Q: Which surface does this antibody Fv cover on its target, a cytidine deaminase from Negativicutes?

Target: MLNEDVLDTLVMTAMSSMRNAYTEHDALAVGACLLASDGTLYSGCTIDNGSGPLIMTAEMVAIAKAVSDGKRDFDAIAVVADTDKPFIPSGLSCQLLSEFHVPELIMANTKGDVESVQLDDLLPYARRREELLSSGPSFLFMEEED

Starting Fv: VH: QVQLQESGPGLVKPSETLSLTCTVSGFSVSNANLHWVRQAPGKGLEWLGVINSFEIIHYNTPFTSRLTISVDTSKNQFSLKLSSVTAADTAVYYCARLQLYAIAHWGQGTLVTVSS VL: EIVLTQSPDFQSVTPKEKVTITCRASQSVGSTLHWYQQKPDQSPKLLIKHASTLLSGIPSRFSGSGSGTDFTLTINSLEAEDAATYYCQQLDVDTVTFGQGTKLEIK

A: It covers the N-terminal helix, which runs from acidic residues past two methionines to an arginine, along with neighboring strands and a loop. Every effect on binding described here comes from computation on modelled structures, not from experiment. H: and L: mark the heavy and light chains, target residues have no prefix, and numbering is sequential along each chain. Each step modifies the template, the best design so far.

Q: What does H:Y101L do in CDR-H3?

A: The variant is predicted to bind far better and becomes the template. Tyrosine lies against M12 and M15; leucine instead nestles among D8, V11, M12 and G112, and its backbone hydrogen-bonds to D8. The smaller hydrophobic side chain probably fits more snugly between helix and loop.

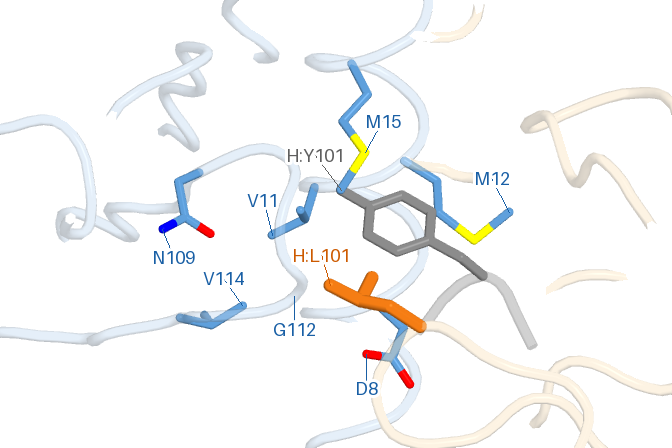
H:Y101L, with the old side chain gray, the new one orange, and target residues including D8, V11, M12, M15 and G112 blue. The close-ups each come from a single predicted structure, whose polar contacts are dashed; the description keeps to bonds found in a majority of the models.

Q: And H:L98Q with L:S31G and L:D92G?

A: Predicted binding is worse, so the template stays. Glutamine hydrogen-bonds to D8 but gives up leucine's packing against D8 and M12. L:G92 loses a hydrogen bond to S16 and a salt bridge to R19, while L:31 only grazes T110 either way. The losses cannot be weighed separately.

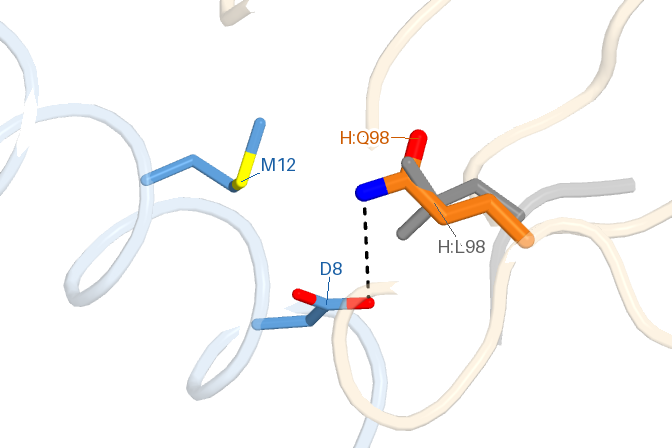
H:L98Q beside D8 and M12.

Q: What about H:I57T in CDR-H2?

A: It is predicted to bind about the same and is not kept. Neither side chain makes lasting contact with the target.

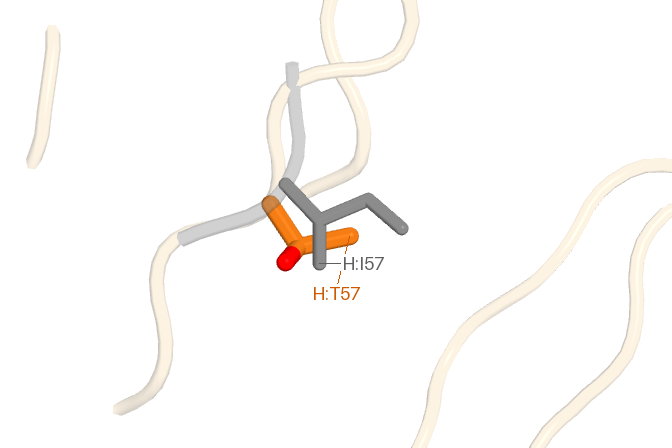
H:I57T, with no target residue near enough to show.

Q: How do H:N52D, H:S53D and H:L101K fare together?

A: This design is predicted to bind far worse and is dropped. It has no reliable modelled placement, so its contacts are unknown. Plausibly, lysine suits the hydrophobic site at V11 and M12 poorly, and the added aspartates are repelled by the helix's acidic end.

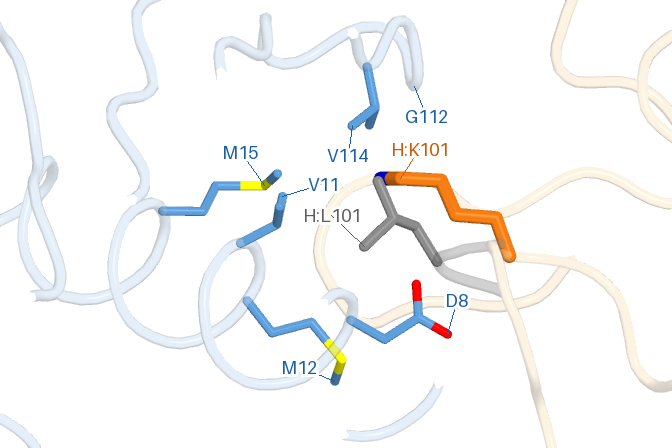
H:L101K amid D8, V11, M12, M15 and G112.

Q: What comes of H:N52L with H:L100S?

A: The pair is predicted to bind better, and both enter the template. Their own contacts hardly explain why: H:52 still brushes T9, and the H:100 backbone still bonds to D8. Nearby, H:S53 shifts its packing from D5 to T9, and H:F54 trades T9 and L10 for G39, suggesting that CDR-H2 resettles.

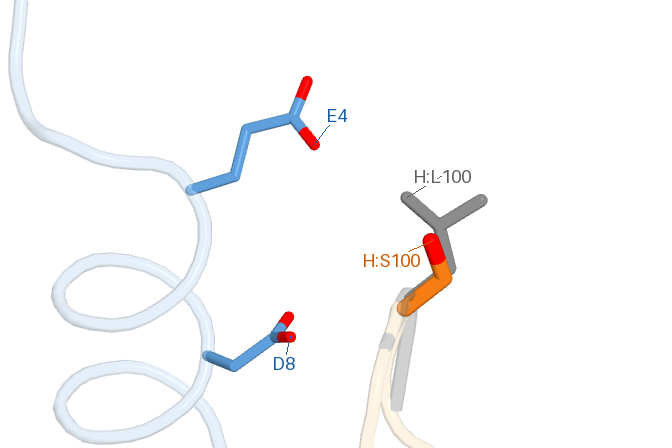
H:L100S near E4 and D8.

Q: And L:S28T with L:D92L?

A: Predicted binding barely moves, and neither is retained. Leucine replaces aspartate's bonds to S16 and R19 with packing against R19, while the L:T28 backbone bonds to that arginine. New hydrogen bonds to T110 and S16 elsewhere may offset the lost salt bridge.

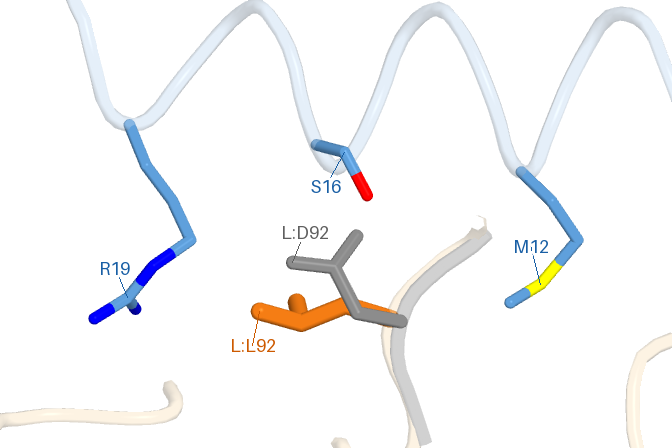
L:D92L with M12, S16 and R19.

Q: The next step combines H:S53Q, L:D92Y and L:V93L. What happens?

A: It is predicted to bind far worse, leaving the template unchanged. Glutamine still bonds to D5 and T9 but loses serine's packing and backbone bond at T9. Tyrosine exchanges the salt bridge for contact with M15 and R19, and leucine keeps valine's M12 and T13. All three are larger, so crowding is possible, though the contacts show no clear cause.

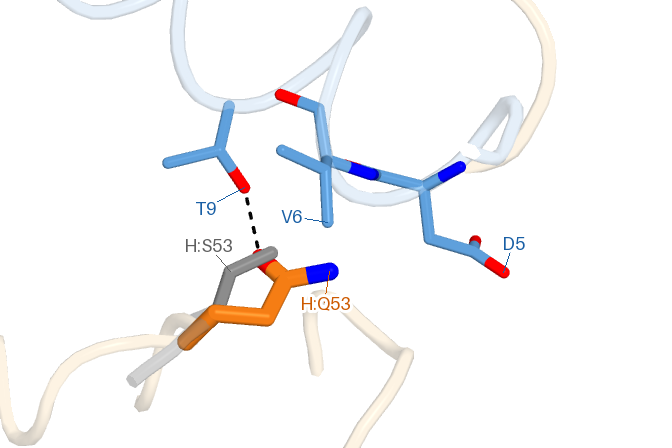
H:S53Q next to D5, V6 and T9.

Q: What about H:I56M, L:G30Y and L:V96S?

A: Together they are predicted to bind better, and all join the template. Where glycine has no stable contact, L:Y30 in CDR-L1 spreads across M15, M18, R19, D82 and T110. H:M56 touches L41 as isoleucine does, and L:96 stays off the target. The ring's added coverage is the likeliest cause, although it is not tested alone.

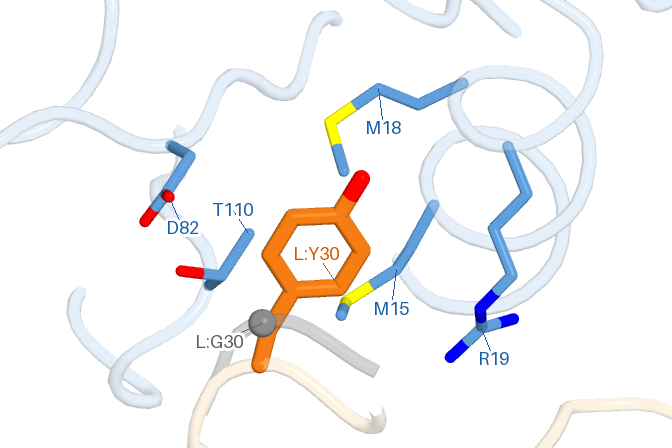
L:G30Y among M15, M18, R19, D82 and T110.

Q: Does H:S100G change anything?

A: Binding is predicted to stay level, so serine remains. The hydrogen bond to D8 comes from the backbone, which glycine also supplies.

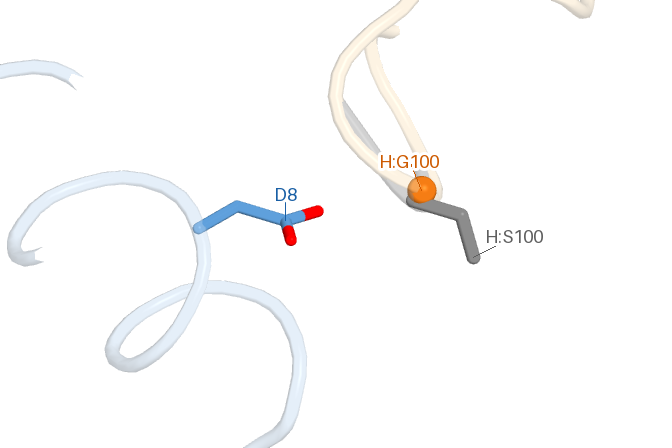
H:S100G beside D8.

Q: And H:L98I with H:S100N?

A: The prediction is again about the same, and the template stands. Isoleucine preserves leucine's packing against D8 and M12, and asparagine preserves the backbone bond to D8.

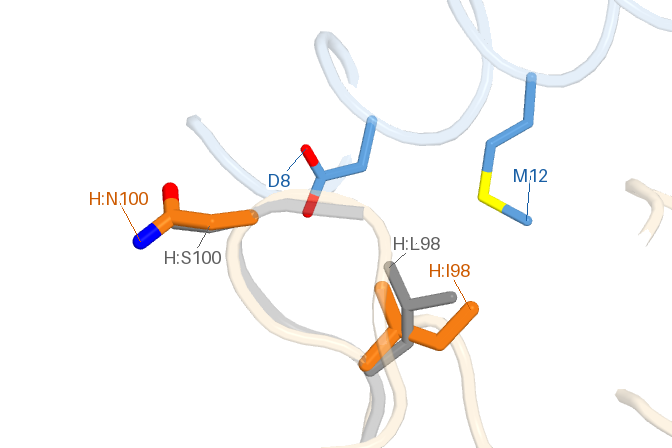
H:L98I and H:S100N with D8 and M12.

Q: What does H:A32S do in CDR-H1?

A: It makes no real difference to predicted binding and is left out. A glancing contact with D5 becomes a hydrogen bond, which may only repay the cost of displacing water.

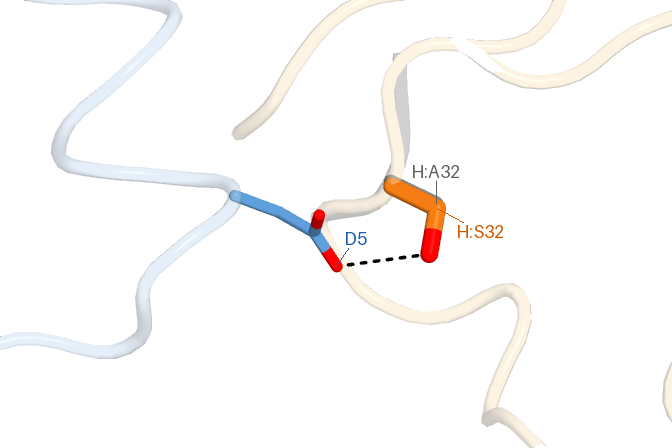
H:A32S near D5.

Q: How about its neighbor, H:N31Y?

A: This is predicted to bind much like the template, which stays. Tyrosine keeps the V6 contact and adds N3, but covering this edge of the site apparently contributes little.

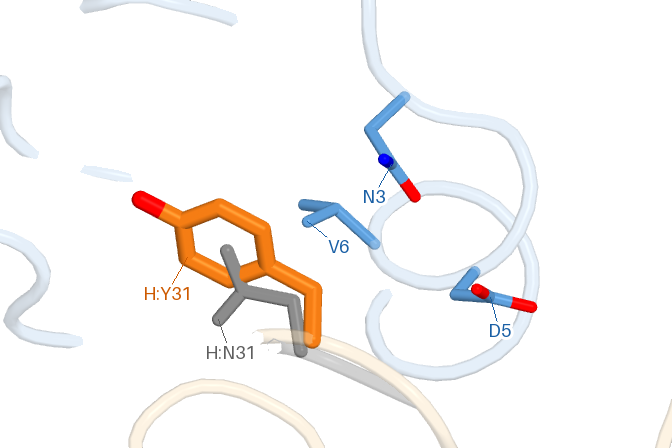
H:N31Y alongside N3, D5 and V6.

Q: What follows from H:S53R with L:Y30P?

A: The variant is predicted to bind worse and is set aside. Arginine touches V6 but lacks serine's hydrogen bonds to D5 and T9. Proline only skims the patch that tyrosine covers. Either loss could be responsible.

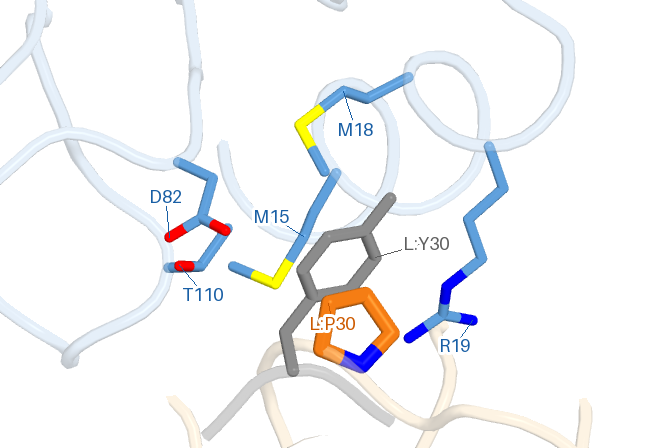
L:Y30P facing M15, M18, R19, D82 and T110.

Q: And H:F54L, L:Y30F and L:D92K?

A: Predicted binding is roughly unchanged, and none carries forward. H:L54 contacts L41 in place of V6, L35 and G39. L:F30 keeps all of tyrosine's partners except R19, suggesting that the ring matters more than the hydroxyl. L:K92 puts a positive charge beside R19, so the salt bridge seems dispensable here.

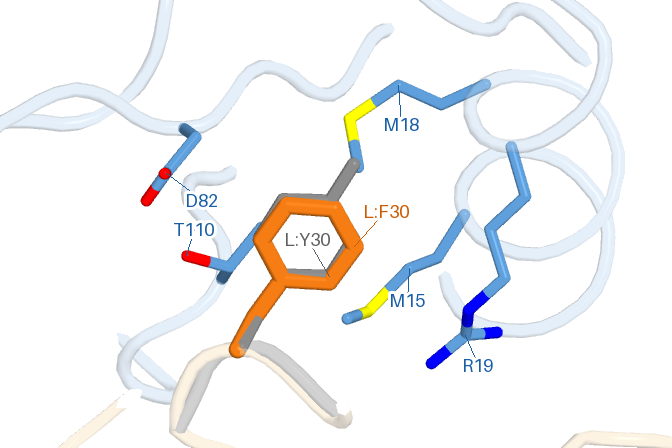
L:Y30F with M15, M18, R19, D82 and T110.

Q: What if H:A32S and H:S100G are combined with L:T32N?

A: The result is predicted to bind about as well as before, so the template holds. Serine again bonds to D5, glycine keeps the backbone bond to D8, and asparagine firms up threonine's faint contact with M15, with no evident net benefit.

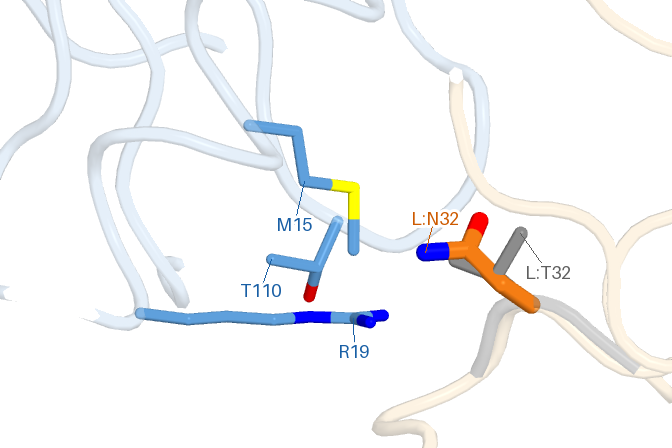
L:T32N near M15, R19 and T110.

Q: How does H:N33S with L:V93I compare?

A: They leave predicted binding about even and are not adopted. Serine loses asparagine's hydrogen bonds to D5 and T9, while isoleucine adds T9 to valine's contacts with M12 and T13. The effects may cancel, or both may be small.

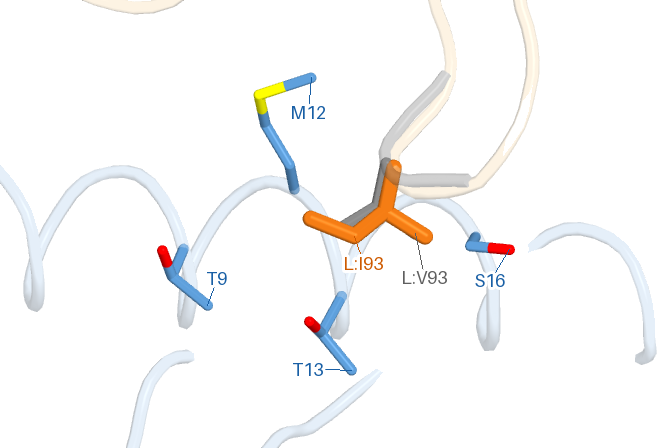
L:V93I beside T9, M12, T13 and S16.

Q: And H:L98W, L:Y30V and L:V93M?

A: This combination is predicted to bind far worse and is discarded. Valine reaches D82 and T110 but not M15, M18 or R19. Tryptophan keeps M12 and loses D8, and L:L91 also loses M12, perhaps displaced by the added bulk. Methionine gains S16. No single substitution can be assigned the blame.

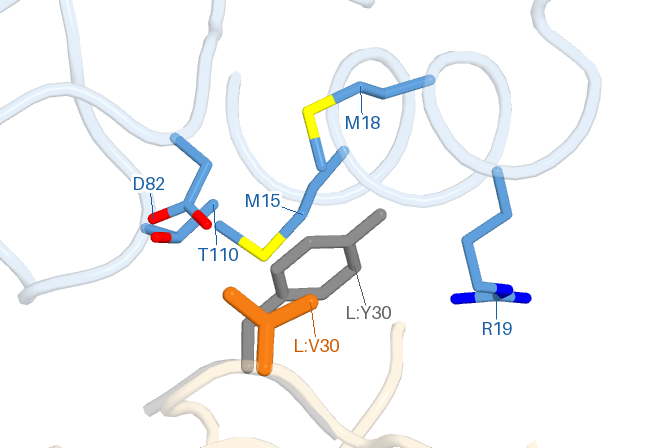
L:Y30V opposite M15, M18, R19, D82 and T110.

Q: Which design comes out best overall?

A: The one carrying H:N52L, H:I56M, H:L100S, H:Y101L, L:G30Y and L:V96S. It is predicted to bind far better than the start, with a confidently modelled interface.

Its sequence: VH: QVQLQESGPGLVKPSETLSLTCTVSGFSVSNANLHWVRQAPGKGLEWLGVILSFEMIHYNTPFTSRLTISVDTSKNQFSLKLSSVTAADTAVYYCARLQSLAIAHWGQGTLVTVSS VL: EIVLTQSPDFQSVTPKEKVTITCRASQSVYSTLHWYQQKPDQSPKLLIKHASTLLSGIPSRFSGSGSGTDFTLTINSLEAEDAATYYCQQLDVDTSTFGQGTKLEIK

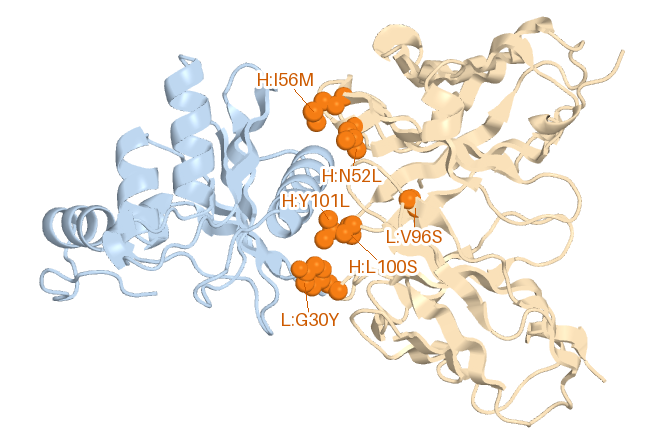
The whole complex, with the target pale blue, the binder pale orange and side chains that differ from the start as orange spheres.

Q: So what does this target want from a binder?

A: The predictions favor medium-sized aliphatic side chains around M12. Leucine at H:101 has the clearest support, and leucine or isoleucine suits H:98. They also favor an aromatic ring at L:30, over M15 and M18, and a small serine at H:53, hydrogen-bonding to D5 and T9. H:R97 pairs with D5, while H:100 holds D8 through its backbone and accepts serine, glycine or asparagine.

Designs are predicted to bind worse when they include lysine at H:101, glutamine or tryptophan at H:98, a larger or charged residue at H:53, or proline or valine at L:30, though each of these comes with other substitutions. Extra contacts from H:31 and H:32 bring little, and the salt bridge to R19 appears replaceable. Above all, the predictions favor a close hydrophobic fit along the methionine-rich face of the helix.